Mutations in a minibinder designed against ThiS

The target is the thiamine biosynthesis protein ThiS from a Hadesarchaea archaeon.

Target sequence: MWFTSSPPWGEGRMRVRVRVLEELEEREVELPEGSTVRELLSALGLREGIVVVRERRVLREEERLAEGDRVRILPVAIGG

Starting binder sequence: HRESGGDMEEVRREFREAFRELFRALRAMARAEERRRREEGGEEKRSEEVEEIAEELLKLMDEYDEFIRREYERRRKRRQ

Predicted structure:
């Protein structure tokens, strides 16, 4: 099965809802399925020293995300 | 009558400092645990202190989130 630019089933792609501290609005970020926190941060242009939280747990950079995940991001280097 | 825009920036700065301190402590403890694991080969795990710091971070996130939302609502209601 080949990936197309807009697969109707979302195969190979997933969407993660992200809320950055200080922002009221949630963003939706599309990533390749199986992407990790590190890849999410890269897609957002965020640097090291960032805390990503899902529900009530701090995630490590290598942890995988899933379709429909909601995370909050603490950019420790805000103001720097 | 004065606007309190300066007060909001002060509070944001205080929250950012608190976040930075907690995150720095969390990283320092995680690095110390990793170093011990490499030197001793043990798998002695993350302590209750690491979990406590993460919990404090989550509480601070919730407080900041509520503060930001309240401030936006106050500004919307304000004339001038």
């Amino acid at each position: 099965m080949w990936f197309t630019s807009s697969p109707p089933w979302g195969e190979g792609r997933m969407r993660v809802r992200v809320r950055v501290l200080e922002e009221l609005e949630e963003r939706e970020v599309e990533l390749p399925e199986g992407s990790t926190v590190r890849e999410l941060l890269s897609a957002l242009g965020l640097r090291e020293g960032i805390v990503v939280v899902r529900e009530r747990r701090v995630l490590r950079e290598e942890e995988r995300l899933a379709e429909g995940d909601r995370v909050r991001i603490l950019p420790v280097a805000i103001g720097g | 009558h004065r606007e309190s825009g300066g007060d909001m920036e002060e509070v944001r700065r205080e929250f950012r400092e608190a976040f930075r301190e907690l995150f720095r402590a969390l990283r320092a403890m995680a690095r110390a645990e990793e170093r011990r694991r490499r030197e001793e080969g043990g798998e002695e795990k993350r302590s209750e202190e690491v979990e406590e710091i993460a919990e404090e971070l989550l509480k601070l996130m919730d407080e900041y989130d509520e503060f930001i939302r309240r401030e936006y609502e106050r500004r919307r209601k304000r004339r001038q």

All structures and binding effects described here are computed predictions, not measurements.

The mutation A30W, in helix 1 of the binder, is predicted to strengthen binding greatly. The starting design cannot be placed reliably on the target, so there are no alanine contacts to compare. In the mutant, the tryptophan lies against target V58 and R60, and its broad ring probably supplies an anchor that a methyl group cannot. This mutant becomes the parent, the design in which further mutations are made and against which they are judged.

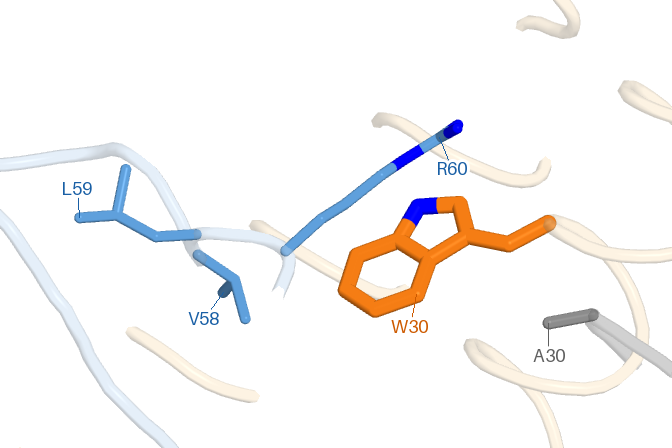
A30W beside target V58, L59 and R60, with the old side chain in gray, the new one in orange and target residues in blue. In every panel, a dashed line is a polar contact in that particular model; the description keeps to bonds found in a majority of the models.

In helix 2, A54N/L58V/D65E improves predicted binding. Where alanine only grazed target V58, N54 hydrogen-bonds to the backbone of target R56 and V58. The binder's own V58 keeps the leucine's contact with target R56, though here not those with V53 and V58. E65, like the aspartate, pairs with target R19 and R72, and binder E55 gains a salt bridge to target R56. The backbone hydrogen bonds are a plausible cause, but the mutations arrive together, and all three are carried forward.

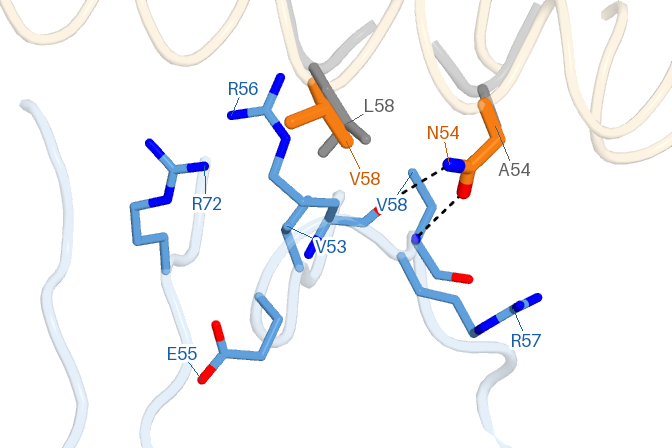
L58V and A54N with target V53, E55, R56, R57, V58 and R72.

With W30F, predicted binding is essentially unchanged. Phenylalanine gives up the tryptophan's contact with target V58 but stays against R60 and adds a backbone hydrogen bond to it. Binder R46 also engages target R57, V58 and E63. A smaller aromatic ring seems adequate, perhaps helped by these additions. The parent keeps W30.

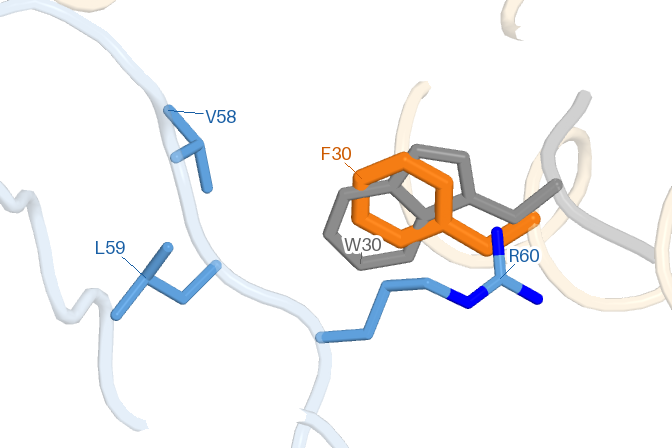
W30F with target V58, L59 and R60.

The helix 1 mutant F19K is predicted to bind much more weakly. Phenylalanine rests on target L74, whereas lysine only brushes target E22, and the salt bridge from binder R16 to E22 disappears. The likely cost is the removal of a hydrophobic partner for L74, a role that a flexible, charged side chain fills poorly. The mutation is not kept.

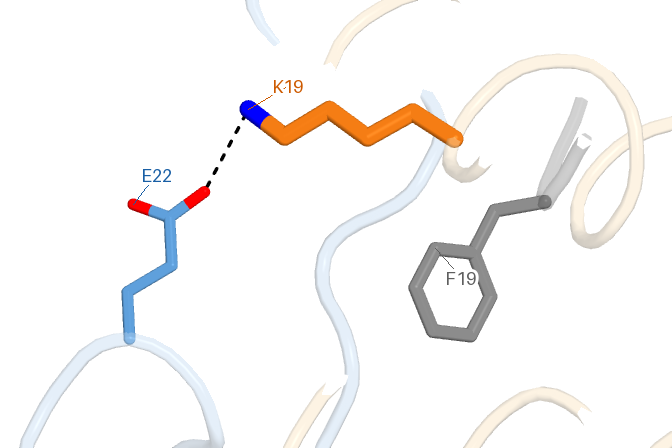
F19K near target E22, with the old binder laid onto the new pose.

K59Y, in helix 2, leaves predicted binding about the same. Both lysine and tyrosine make only glancing contact with target R56, as befits a position at the rim. The salt bridge between binder E55 and target R56 is lost at no evident cost, which suggests that it contributes little. K59 stays.

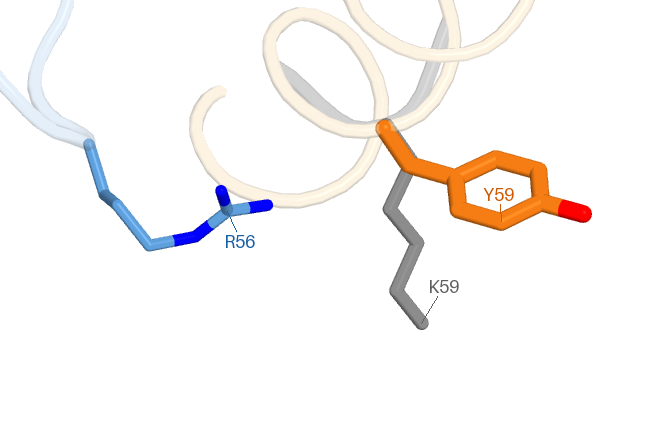
K59Y beside target R56.

L57W, also in helix 2, is predicted to weaken binding sharply. Leucine sits against target V58, and tryptophan reaches V51 as well. In helix 1, however, binder F19 leaves target L74, and binder F23 moves from target G49 and I50 onto L74. The bulky ring appears to disturb its neighbors' fit, and a new salt bridge from binder E34 to target R60 does not make up the loss. Leucine is retained.

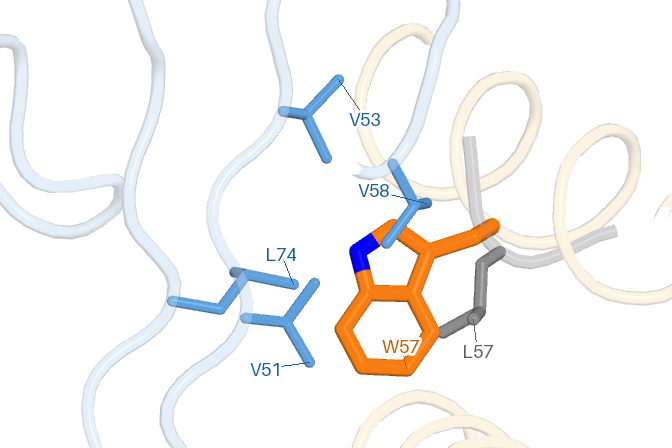
L57W among target V51, V53, V58 and L74.

The reversion E65D has little effect on predicted binding. The shorter aspartate keeps the salt bridge to target R19 and the contact with L21 but no longer pairs with R72, and binder Y64 loses its packing against target E22. Either acid evidently serves, so the earlier gain from A54N/L58V/D65E more likely comes from position 54, position 58 or both. The parent keeps E65.

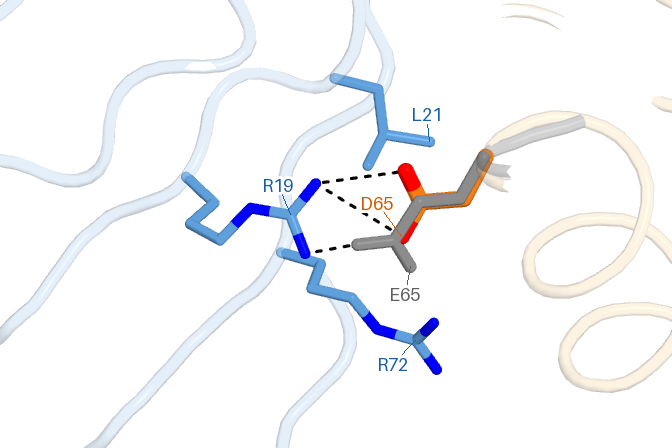
E65D with target R19, L21 and R72.

With E65Y at the same site, predicted binding is weaker. Tyrosine lies against target R19 and L21 and hydrogen-bonds to R19, but it cannot form the glutamate's salt bridges to R19 and R72. Taken with the tolerance of aspartate, this suggests that these arginines favor a negative charge over added surface. The mutation is dropped.

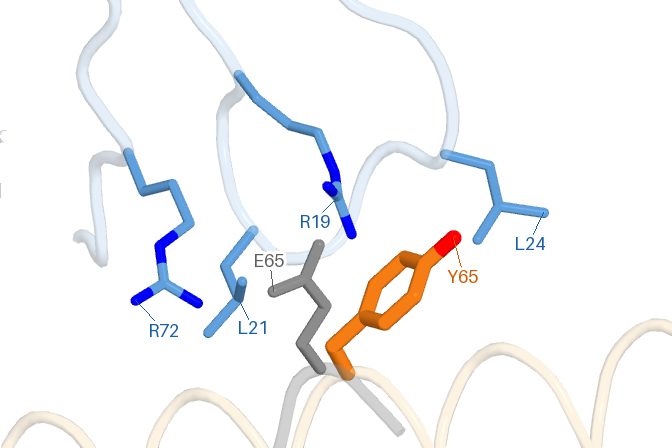
E65Y with target R19, L21, L24 and R72.

The helix 1 mutant F19I is predicted to bind more tightly. Isoleucine preserves the phenylalanine's contact with target L74 and adds V76, against which binder R20 now also settles. Set beside the lysine result, this points to a hydrophobic site where a compact, branched side chain fits better than a flat ring. F19I joins the parent.

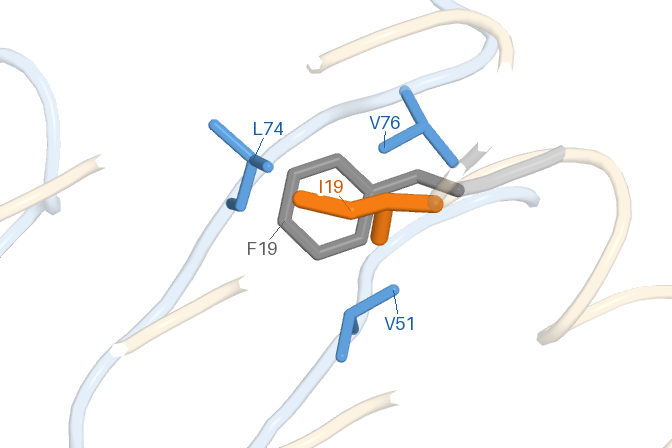
F19I with target V51, L74 and V76.

R27L/I68L/Y72R, spanning both helices, reduces predicted binding. R27 scarcely reaches target G49, whereas L27 presses on G49 and V51. L68 adds target L21 to the contacts with E22 and L24, and binder R72 lies on target L24 as the tyrosine did. Meanwhile binder R16 loses its links to target E22 and P75, and I19 leaves target L74, with binder R20 and F23 taking over these partners. This rearrangement of helix 1 may be the cost, although this mutant alone cannot assign it to one mutation. None is kept.

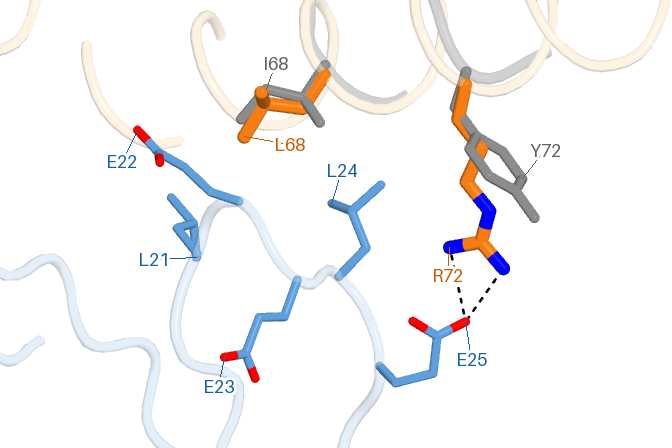
I68L and Y72R with target L21, E22, E23, L24 and E25.

For E17R/M61V/I68L, predicted binding is about equal to the parent's. Position 17, in helix 1, has no lasting contact with the target in either form. In helix 2, M61 spreads across target L21, V51, V53, R72 and L74, while valine holds only V53, and L68 exchanges target L24 for L21. Binder V58 gains target R57, but the contacts do not really explain why shrinking the methionine costs so little. The parent stands.

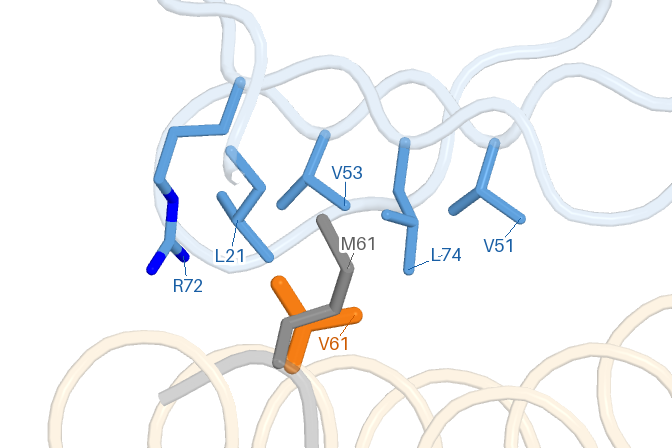
M61V with target L21, V51, V53, R72 and L74.

K45R/M61V/I68L makes no appreciable difference to predicted binding. Position 45 lies in a binder loop, where neither lysine nor arginine steadily engages the target. L68 again meets target L21 and E22, and V61 now only skims target L21, V53 and R72. The methionine's wide reach thus appears to overstate its importance, at least in these combinations. The mutations are not adopted.

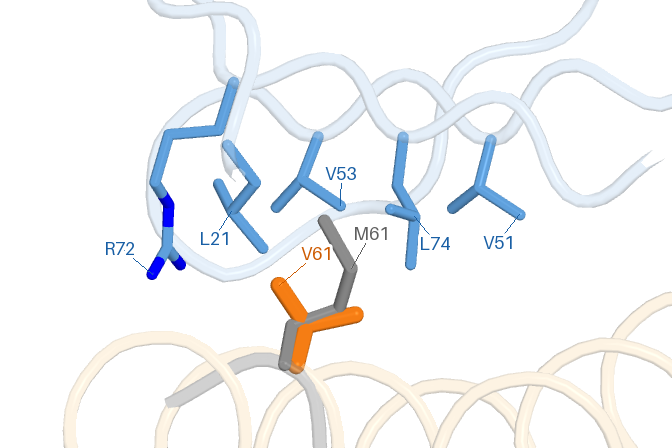
M61V in the K45R/M61V/I68L mutant, with target L21, V51, V53, R72 and L74.

V58E, in helix 2 of the binder, is predicted to weaken binding greatly. In the current parent, the valine touches target V53 and R56. Glutamate forms a salt bridge with R56 but loses V53, and binder M61 comes away from target L74. A charge next to this nonpolar patch probably pays more for shedding water than the ion pair returns. Valine stays.

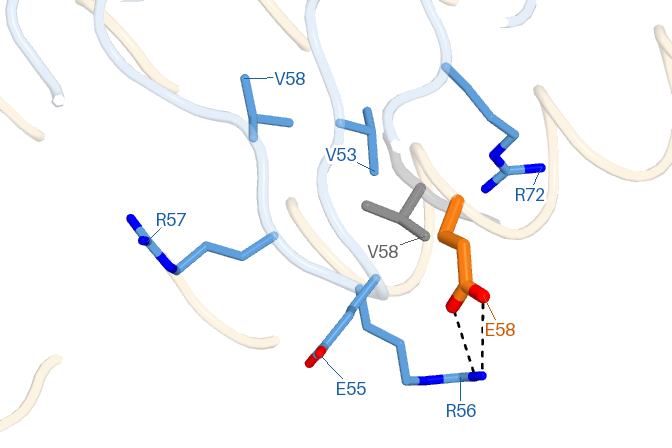
Binder V58E with target V53, E55, R56, R57, V58 and R72.

With R27I, in helix 1, predicted binding is much weaker. The arginine's faint contact with target G49 gives way to isoleucine packing on V51 and L74. As in the mutant containing R27L, binder R16 loses target E22 and P75, I19 loses target L74, and binder R20 and F23 move in. The repetition suggests that a hydrophobic residue here draws the helix into a poorer arrangement, even as it gains contacts of its own. R27 is retained.

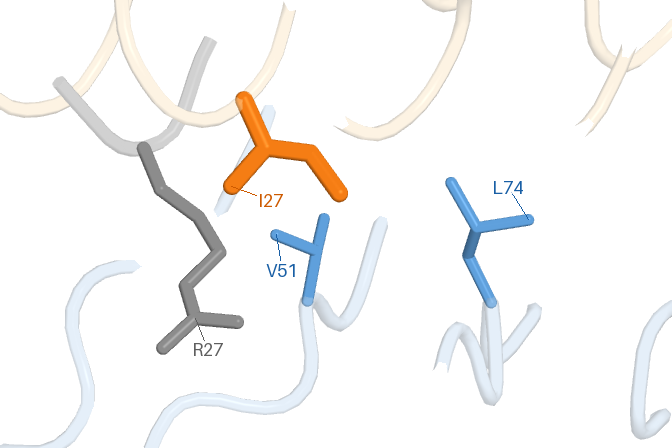
R27I with target V51 and L74, the old binder laid onto the new pose.

Predicted binding is effectively unchanged by E34D, farther along helix 1. Glutamate has no persistent target partner. Aspartate forms a salt bridge with target R60 but also comes close to target E62, so attraction and repulsion may roughly cancel. The parent keeps E34.

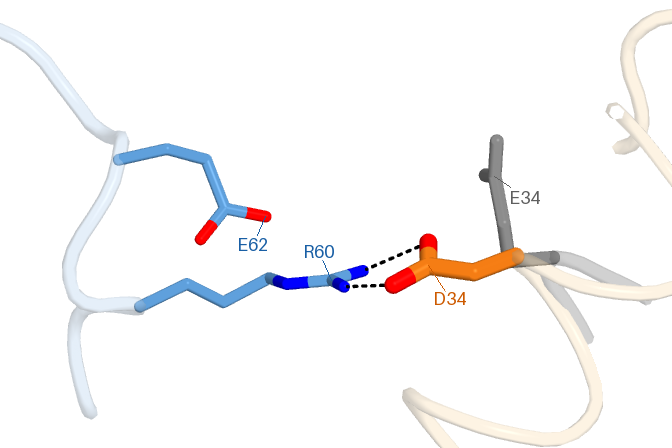
E34D with target R60 and E62.

The helix 2 mutant M61V/Y72R/K77R is predicted to bind about as tightly as the parent. Valine again replaces the methionine's broad packing with slight contact, and position 77 has no steady partner before or after. Binder R72 stays on target L24 and adds a salt bridge to E25, while binder R12 pairs with target E22. These gains could offset lost packing, or each change may simply matter little. None is carried forward, but Y72R and I68L have now each appeared in neutral mutants, which casts suspicion on R27L in the earlier loss.

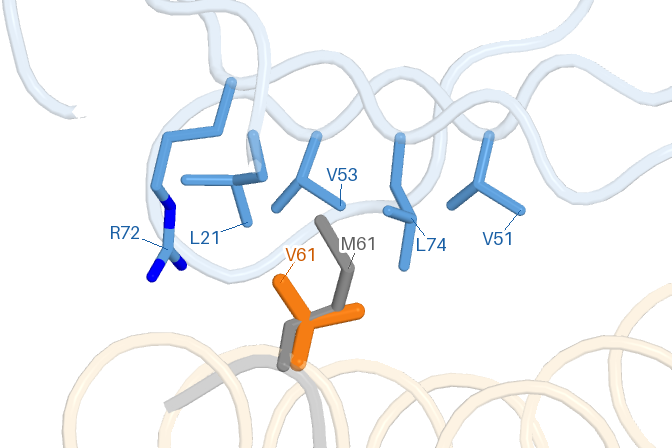
M61V in the M61V/Y72R/K77R mutant, with target L21, V51, V53, R72 and L74.

N54D, in helix 2, reduces predicted binding severely. Aspartate touches target V58 but lacks the asparagine's hydrogen bonds to the backbone of R56 and V58. The side chains are nearly identical in shape, yet only the amide can donate a hydrogen bond to a backbone carbonyl, which may be the decisive difference. The effect extends to helix 1, where R16 loses target E22 and P75 and I19 loses target L74. Asparagine stays.

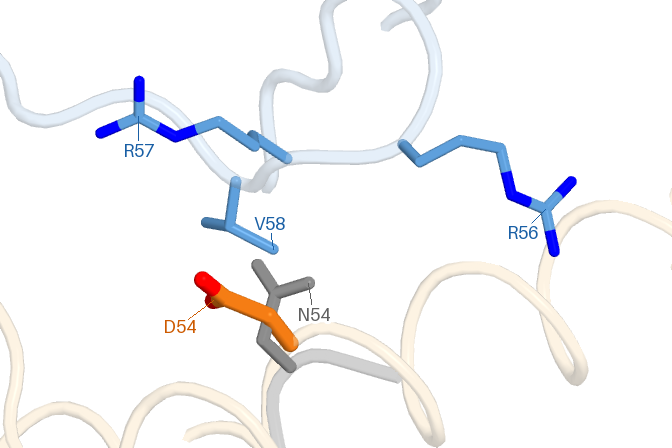
N54D with target R56, R57 and V58.

R24I, in helix 1, is predicted to leave binding much as it is. Arginine makes no sustained contact, and isoleucine only just reaches target I78. Unlike position 27, this site seems too peripheral for the same substitution to matter. The parent keeps R24.

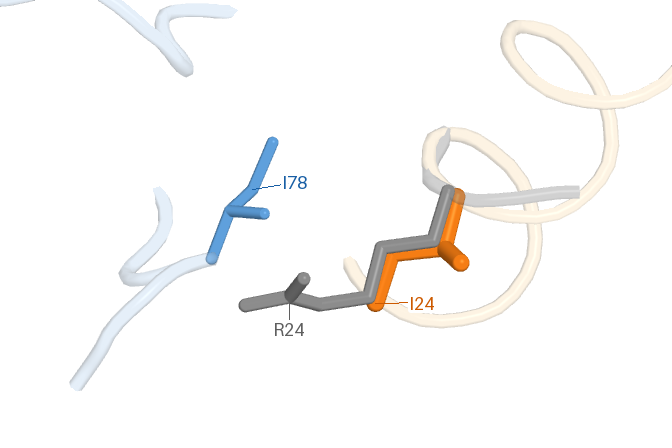
R24I near target I78.

The helix 2 mutant L57Y/E65D/I68M is predicted to bind far more weakly. Y57 extends beyond target V58 to V51 and V53, while binder F23 loses target V58 and binder M61 loses target V51. D65 gives up target R72, and M68 leaves target L24 and hardly meets E22. Since E65D alone was neutral and L57W alone was very damaging, crowding at position 57 is the likeliest cause, though I68M may contribute. The mutations are discarded.

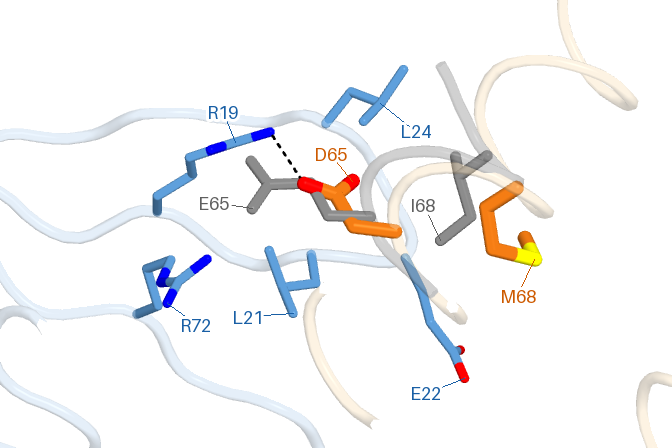
E65D and I68M with target R19, L21, E22, L24 and R72.

The best design overall is F19I/A30W/A54N/L58V/D65E. It has a confidently modelled interface and is predicted to bind much more tightly than the starting design.

Final binder sequence: HRESGGDMEEVRREFREAIRELFRALRAMWRAEERRRREEGGEEKRSEEVEEINEELVKLMDEYEEFIRREYERRRKRRQ

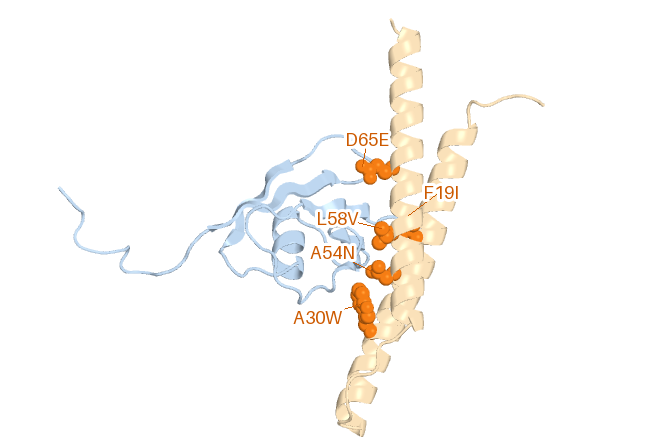
The final complex, with the target in pale blue, the binder in pale orange and the side chains that differ from the start as orange spheres.

The predictions favor a binder that covers the nonpolar face of ThiS with side chains of well-matched size. On helix 1, that means an aromatic residue at position 30 beside target R60, and a hydrophobic one at 19, preferably isoleucine, on target L74 and V76. Between them, binder F23 lies across target G49, I50, V51 and V58, although it is never varied. On helix 2, the favored set is asparagine at 54 for the backbone of target R56 and V58, leucine at 57, and an uncharged residue such as valine at 58. Binder M61 reaches widely, but valine is tolerated in the combinations tried.

Around this core, the predictions favor complementary charge, most clearly an acid of either length at binder position 65, near target R19 and R72. Binder D62 also pairs with target R56 and R72, and binder R16 with target E22, a link that is missing in several mutants predicted to bind more weakly. The changes to avoid are lysine at binder position 19, an acid at 54 or 58, a large aromatic ring at 57, a branched hydrophobic residue at 27, and loss of the charge at 65. Several of these make new contacts while displacing existing ones, so a mutation is best judged by what happens across the whole interface.